Designing a nanobody against a cyanobacterial glycosyl transferase

The target is a Group 1 glycosyl transferase from Cyanophyceae, possibly a single domain of it: MKIAQVAPLWERVPPPSYGGIELVVSHLTDELVRRGHEVTLFASGDSQTLADLKAVYPLALRLDKYVQDYAGYETLELSQVYQHAAEFDIIHSHVGITAKQFINKLSKATFI

The starting binder is a nanobody (VHH): EVQLVESGGGLVQPGGSLRLSCVGSGRTSDISMMGWYRQAPGQEPEFLARINTRGLTEYADSVKGRFTISRDLAKSTVYLQMDYLKPEDTAVYYCNARTKYSFEDAWGQGTQVTVSS

Structure prediction before any mutation:
Amino acid sequence: MKIAQVAPLWERVPPPSYGGIELVVSHLTDELVRRGHEVTLFASGDSQTLADLKAVYPLALRLDKYVQDYAGYETLELSQVYQHAAEFDIIHSHVGITAKQFINKLSKATFI
Amino acid sequence: EVQLVESGGGLVQPGGSLRLSCVGSGRTSDISMMGWYRQAPGQEPEFLARINTRGLTEYADSVKGRFTISRDLAKSTVYLQMDYLKPEDTAVYYCNARTKYSFEDAWGQGTQVTVSS
Repeated sequence: MKIAQVAPLWERVPPPSYGGIELVVSHLTDELVRRGHEVTLFASGDSQTLADLKAVYPLALRLDKYVQDYAGYETLELSQVYQHAAEFDIIHSHVGITAKQFINKLSKATFI
Repeated sequence: EVQLVESGGGLVQPGGSLRLSCVGSGRTSDISMMGWYRQAPGQEPEFLARINTRGLTEYADSVKGRFTISRDLAKSTVYLQMDYLKPEDTAVYYCNARTKYSFEDAWGQGTQVTVSS
């Protein structure tokens, strides 16, 4: 299947130490690739993945002291995902409330 | 921006081998995936193989076991080793690259592979 995995941008995937959702996303994404799925990971540009990485920012937002608008980057990431939704069979969004705003514009299966 | 140049195509007899090369230039640090596609006249493009920056490979079922993708880790260069070539492998072979910051793939100019007696 063609799967989009959408991560928050606060930490990279996988996180440098302990991380809740980013660590889960890392393991799930790599496992889906190992099972033969065509996986695209939307995450910060410093992420490490077996999937095809797409990023709207080169670093985890936590690391860039000049970034003031975290929600703006998250919205940009989600808008990129849904603008390209026809490329995916499934969209797994690990980014909550903002993803809800895009679900009504899509015919694709979206899981939060 | 990323530019790709393929080489190594040519005429080969059935059962023979060829090795294709694809050299990337430009913003090659942005590359997240490189791969090979082919297109025969009158056919839709066919995915063959891809390799990511961590060395994980994926192959189309039609070429699995006969084609091997590899990369030079020090350079933005990928190779396609093609063994046990058949007449149905005759096509133009294209190198492809995906980058982290764009949904527009980079494509090479293509290299012709002809498998014929």

Residues are numbered sequentially along each chain, not by an antibody scheme. The target site comprises strand residues Phe42 and Asp52 to Lys54, loop residues Gly45 to Ala51 and Ala55 to Pro58, and helix residues Val33, Gln80, His84 and Glu87. All structures and outcomes here are computed, not measured, and may be mistaken. Each variant is compared with the parent sequence, meaning the best design so far.

1. What does R98K+T99F+K100I+Y101V do to the binder's CDR3? The predicted effect is negative. In the parent sequence, this stretch makes a salt bridge to target Asp52, hydrogen bonds to target Gly45, Lys54 and Ala55, and side-chain contacts with target Leu53, Ala55 and Pro58. The variant cannot be placed reliably on the target, and no single swap can be blamed.

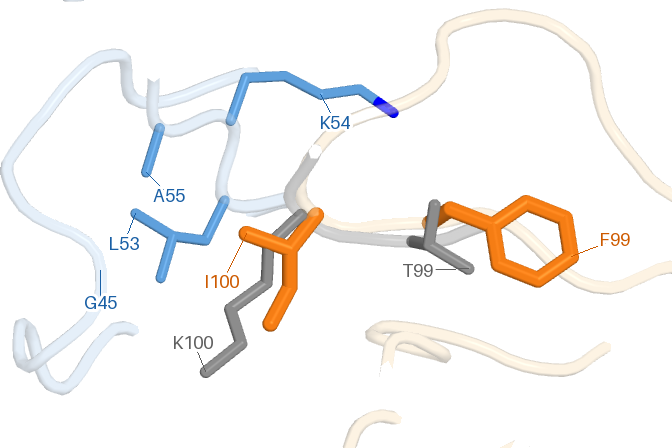
K100I and T99F are shown near target Gly45, Leu53, Lys54 and Ala55, with old side chains gray, new ones orange and target residues blue. These views use one predicted model apiece and draw its polar contacts as dashes; the text follows the consensus of the predictions, so the two can differ.

2. How does M33R+R54Y+E58L+K100L, spanning all three CDRs, fare? It is computed to be favorable and becomes the parent sequence. Binder Arg33 adds a salt bridge to target Asp52, which methionine only leaned against. Binder Tyr54 rests on target Gln48, replacing arginine's salt bridge to Asp30 and contacts with Thr49 and Leu50. Binder Leu58 meets target Val33, where glutamate had no lasting partner. Binder Leu100 gives up lysine's hydrogen bond to target Gly45 but keeps Leu53 and Ala55. Nearby contacts shift too. A better match of charge and nonpolar surface may explain the gain, but the swaps share the credit.

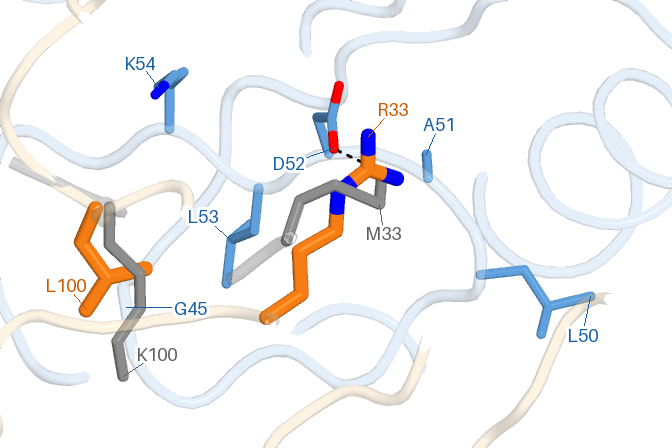
K100L and M33R appear with target Gly45 and Leu50 through Lys54.

3. What comes of Y54R+L58I+L100F+S102R, in CDR2 and CDR3? This variant is inferior by the score. Binder positions 54, 100 and 102 keep their target partners, while Ile58 only grazes target Val33 and Leu50. Isoleucine's branching may fit Val33 less well, though the other swaps could matter as much.

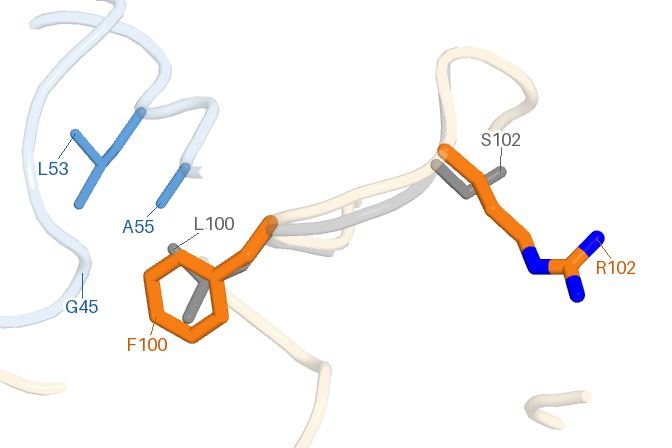
L100F and S102R are drawn beside target Gly45, Leu53 and Ala55.

4. And S32P+R50N+R98G+T99W, which alters every CDR? It is expected to hurt greatly, and no dependable binding arrangement emerges. It removes binder Arg98, which pairs with target Asp52, and binder Arg50, which hydrogen-bonds to the backbone of target Leu50. Either loss could contribute, as could the proline or the bulky tryptophan.

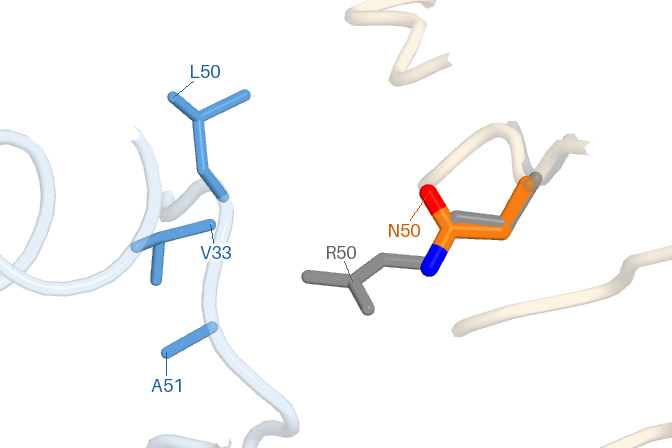
R50N is shown by target Val33, Leu50 and Ala51, with the variant overlaid on the parent's pose.

5. What happens with N52S alone, in CDR2? The predicted effect is positive, and the swap is carried forward. Binder Asn52 hydrogen-bonds to the backbone of target Thr49, whereas serine just brushes that residue. The contacts do not explain the gain, though a smaller side chain may let the loop settle more comfortably.

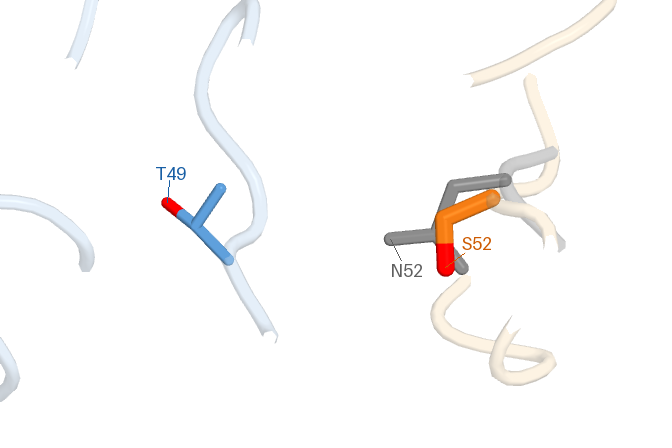
N52S is seen next to target Thr49.

6. How does Y54R, restoring the starting residue in CDR2, perform by itself? It is computed to be strongly unfavorable. The binder's arginine keeps tyrosine's contact with target Gln48 and adds both a contact with Thr49 and a salt bridge to Asp30, so lost contacts are not the explanation. An exposed salt bridge may repay little of the cost of fixing a flexible side chain in place, while a rigid ring lies readily against glutamine.

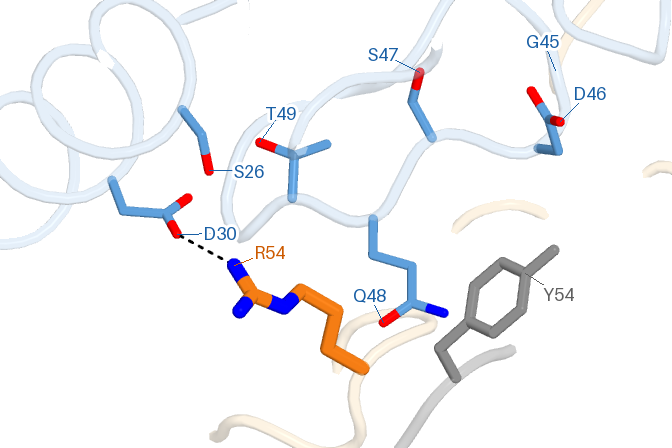
Y54R is drawn with target Ser26, Asp30 and Gly45 through Thr49.

7. What is the effect of L100E in CDR3? The variant is far inferior by the score and has no trustworthy docked position. Binder Leu100 lies against target Gly45, Leu53 and Ala55, and its backbone bonds to that of Ala55. This largely nonpolar patch probably offers a carboxylate little in exchange for the water it must shed.

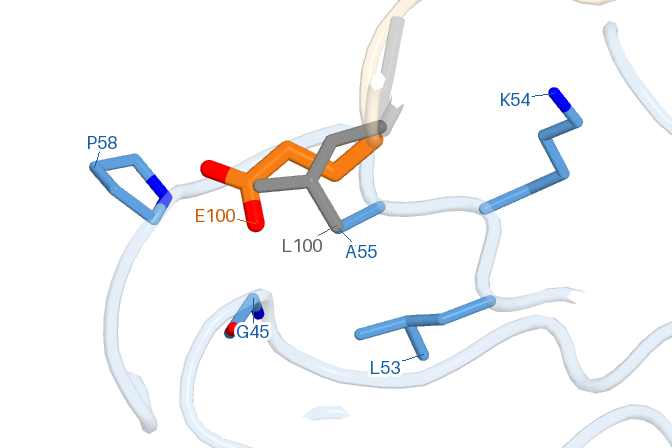
L100E is shown among target Gly45, Leu53, Lys54, Ala55 and Pro58.

8. Where does S32P, in CDR1, leave the design? Its predicted effect is strongly negative. Binder Ser32 only skims target Asp52 and Leu53, and proline makes no lasting contact. So small a loss hardly accounts for the result. Proline restricts the backbone and lacks an amide hydrogen, so it may distort the loop.

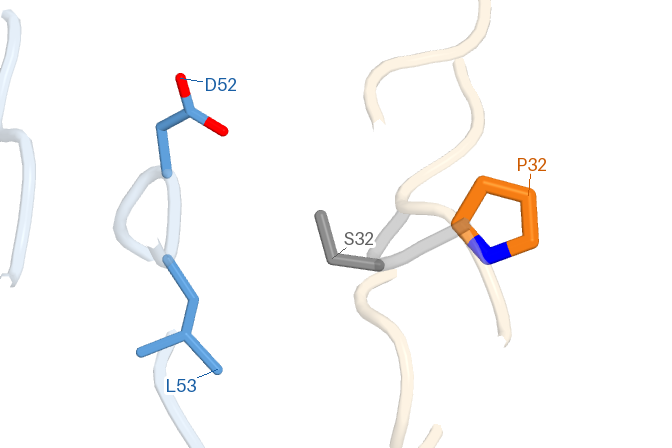
S32P appears near target Asp52 and Leu53.

9. What about R33M+Y54R+L100A+D105K, spread over the three CDRs? The combination is expected to hurt. Binder Met33 leaves target Asp52 for glancing contacts with Thr49 to Ala51. Binder Ala100 keeps target Leu53 and the backbone bond to Ala55 but loses the packing on Gly45 and Ala55. Binder position 54 stays on target Gln48, and position 105 has no stable partner either way. The drop is milder than with Y54R alone, so these effects do not simply add.

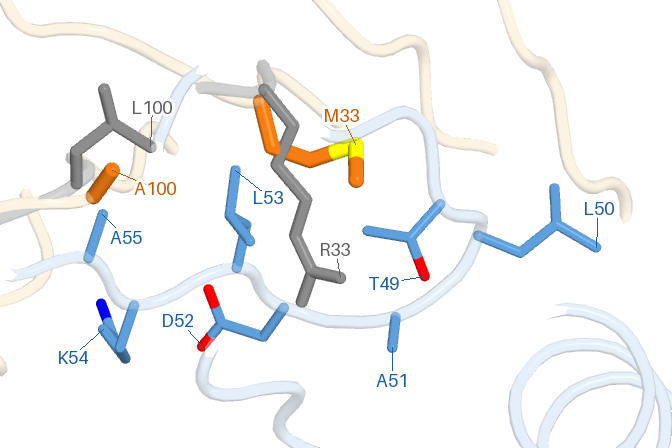
L100A and R33M are drawn along target Thr49 through Ala55.

10. How does R33G+Y54N+R98P+F103L turn out? It is computed to be highly unfavorable, with no credible placement on the target. Both binder arginines at target Asp52 are gone. So are the binder's ring on target Gln48 and its Phe103 ring, which sits against target Phe42, Lys54, Gln80 and His84. These losses cannot be weighed separately.

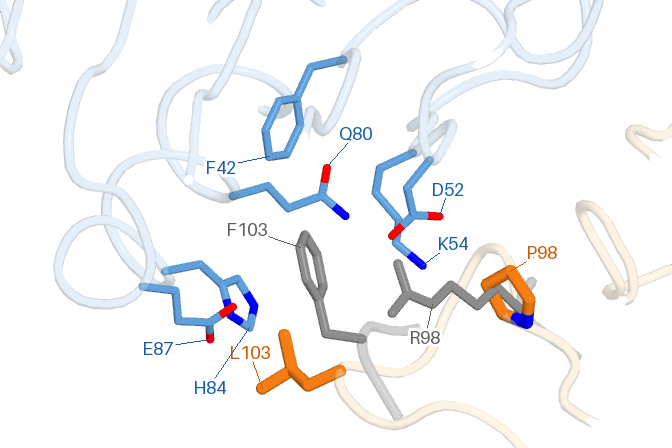
F103L and R98P, overlaid on the parent's pose, are shown with target Phe42, Asp52, Lys54 and His84.

11. What does F103R do on its own in CDR3? It is expected to hurt badly. The binder's arginine still reaches target His84 but loses Phe42, Lys54 and Gln80. Phenylalanine probably suits this spot because its flat ring can meet both aromatic neighbors and the hydrocarbon stem of target Lys54, whose charge may also repel arginine.

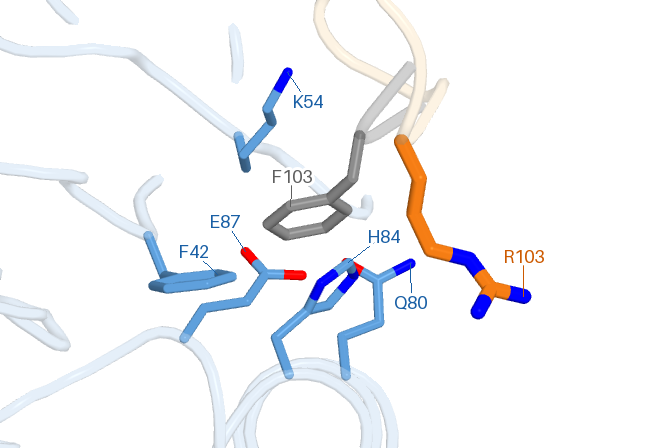
F103R is seen with target Phe42, Lys54, Gln80, His84 and Glu87.

12. How does S52L, a larger side chain in CDR2, compare? It is inferior by the score. Binder Leu52 settles against target Leu50, and binder Tyr54 gains packing and a hydrogen bond at target Thr49. However, binder Arg50 loses its bond to the target's Leu50 backbone, and binder Leu56 loses Thr49. The added bulk seems to displace its neighbors, consistent with serine also outperforming asparagine.

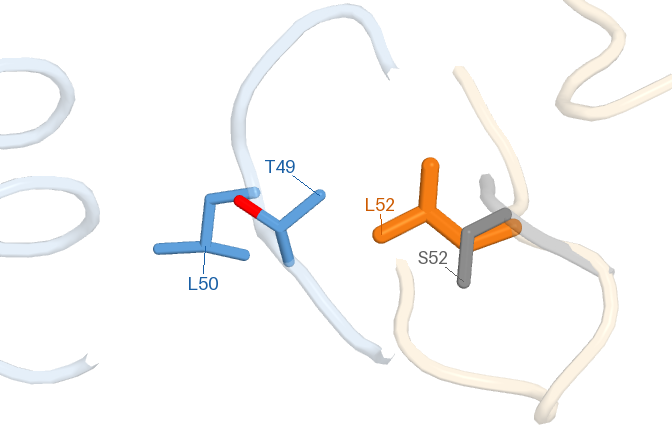
S52L is drawn beside target Thr49 and Leu50.

13. What follows from Y54M+L56R+S102A+F103L, in CDR2 and CDR3? The predicted effect is sharply negative, and the binding arrangement becomes uncertain. In the parent sequence, binder Tyr54 and Leu56 cover target Gln48, Leu56 also meets Thr49, and binder Phe103 lies by target Phe42. Binder Ser102 bonds to target Lys54 through its backbone, which alanine could in principle do too. The other swaps are thus likelier causes, though none is isolated.

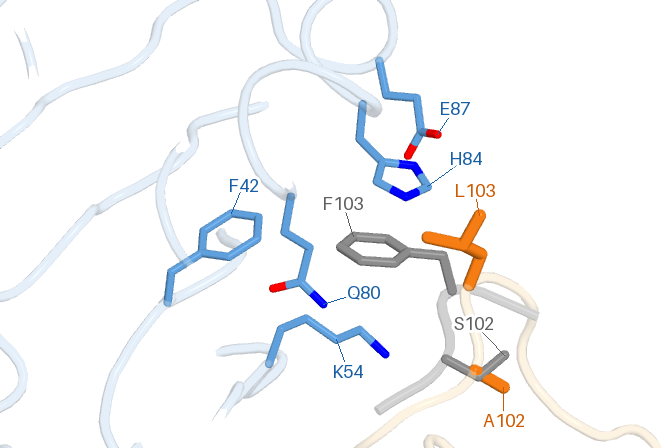
F103L and S102A are overlaid on the parent's pose, near target Phe42, Lys54, Gln80 and His84.

14. What does F103D, an acidic residue in CDR3, bring? It is computed to be very unfavorable, and no convincing complex forms. Although target Lys54 offers an opposite charge, aspartate is short and strongly hydrated. It probably cannot replace the binder's ring against target Phe42 and His84.

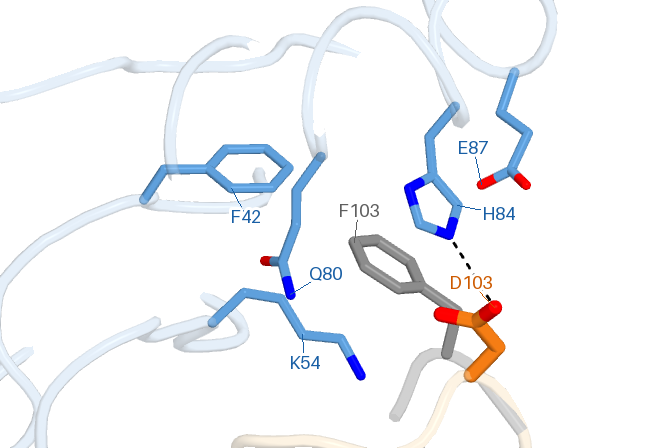
F103D is shown with target Phe42, Lys54, Gln80, His84 and Glu87.

15. How does T99F in CDR3 fare without the swaps that accompanied it in variant 1? It is expected to help and joins the parent sequence. Binder position 99 keeps its backbone hydrogen bond to target Lys54, and the ring gains no target contact. Binder Arg98 packs less against target Asp52 but retains its salt bridge. The contacts leave the gain unexplained, although the ring might steady the loop itself. A swap from a losing combination can still be useful alone.

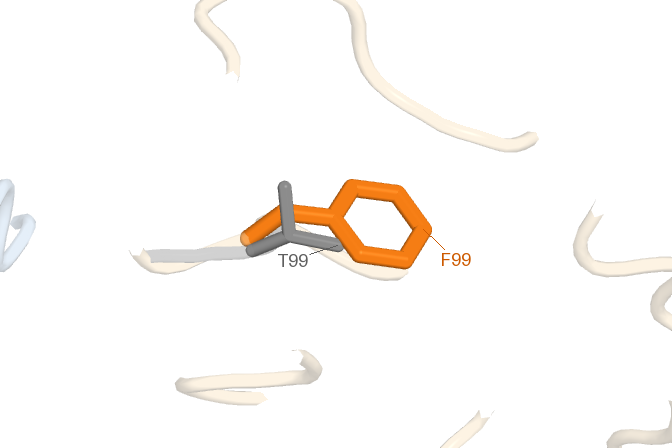
T99F is shown with no target residue close enough to be drawn.

16. What is the result of L100M, another nonpolar residue in CDR3? The predicted effect is negative. The binder's methionine preserves the backbone bond to target Ala55 but loses leucine's packing on Gly45 and Leu53. Shape seems to matter as well as hydrophobicity, with compact, branched leucine fitting better than a flexible chain.

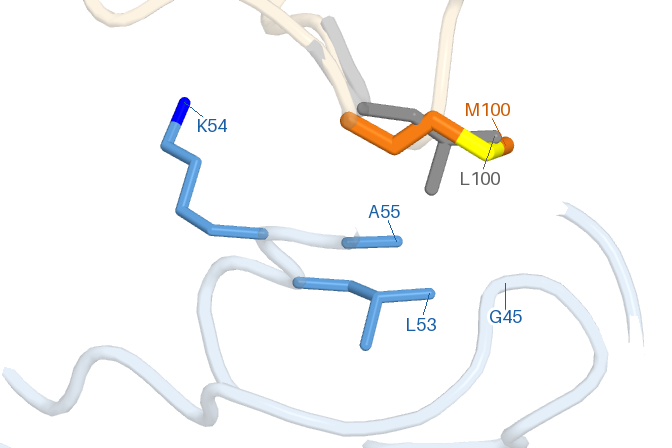
L100M appears beside target Gly45, Leu53, Lys54 and Ala55.

17. What happens with F103N, a neutral polar residue in CDR3? It is far inferior by the score. The binder's asparagine touches and hydrogen-bonds to target His84 but loses Phe42 and Lys54. At target Asp52, binder Arg33 trades packing for a salt bridge and binder Arg98 regains packing. These polar gains apparently cannot make up for the missing ring.

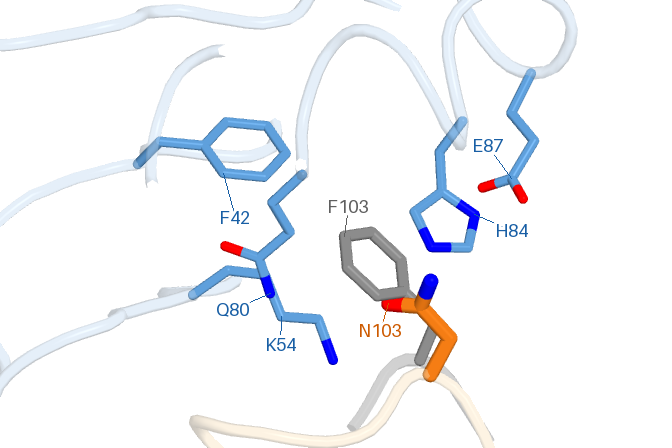
F103N is drawn among target Phe42, Lys54, Gln80, His84 and Glu87.

The best design overall is variant 15, carrying M33R+N52S+R54Y+E58L+T99F+K100L relative to the start. It is computed to be far superior to the starting nanobody, with a confidently predicted interface.

Its sequence is: EVQLVESGGGLVQPGGSLRLSCVGSGRTSDISRMGWYRQAPGQEPEFLARISTYGLTLYADSVKGRFTISRDLAKSTVYLQMDYLKPEDTAVYYCNARFLYSFEDAWGQGTQVTVSS

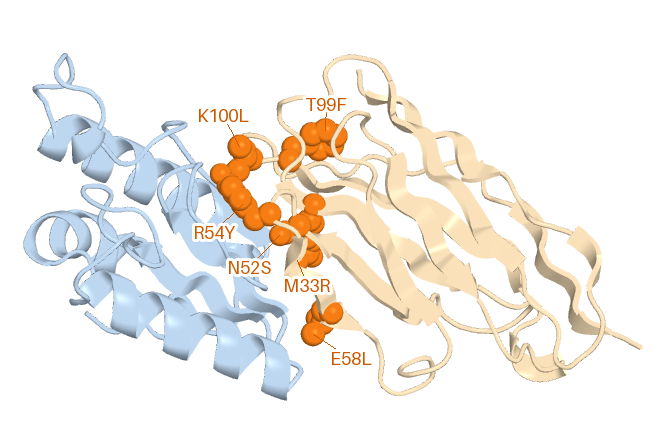
The whole final complex is shown with the target pale blue, the binder pale orange and side chains that differ from the start as orange spheres.

What does this target want from a binder? The predictions favor a CDR3 whose backbone bonds to target Lys54 through binder positions 99 and 102, and to target Ala55 through position 100. They favor leucine at binder 100, against target Gly45 and Leu53, and phenylalanine at binder 103, against target Phe42, Lys54 and His84. Phenylalanine also does better than threonine at binder 99, for unclear reasons.

In CDR2, they favor a small serine at binder 52 and tyrosine at binder 54, on target Gln48. The best design also places binder Arg33 and Arg98 at target Asp52, Arg50 at the target's Leu50 backbone, Leu56 on target Gln48 and Thr49, Leu58 on target Val33, and Tyr101 on target Ala55, though none of these is tested alone.

The predictions argue against proline at binder 32, bulk at 52, arginine at 54, glutamate or methionine at 100, and charged or polar residues at 103. On this surface, they tend to reward well-fitted nonpolar side chains over an extra hydrogen bond or salt bridge.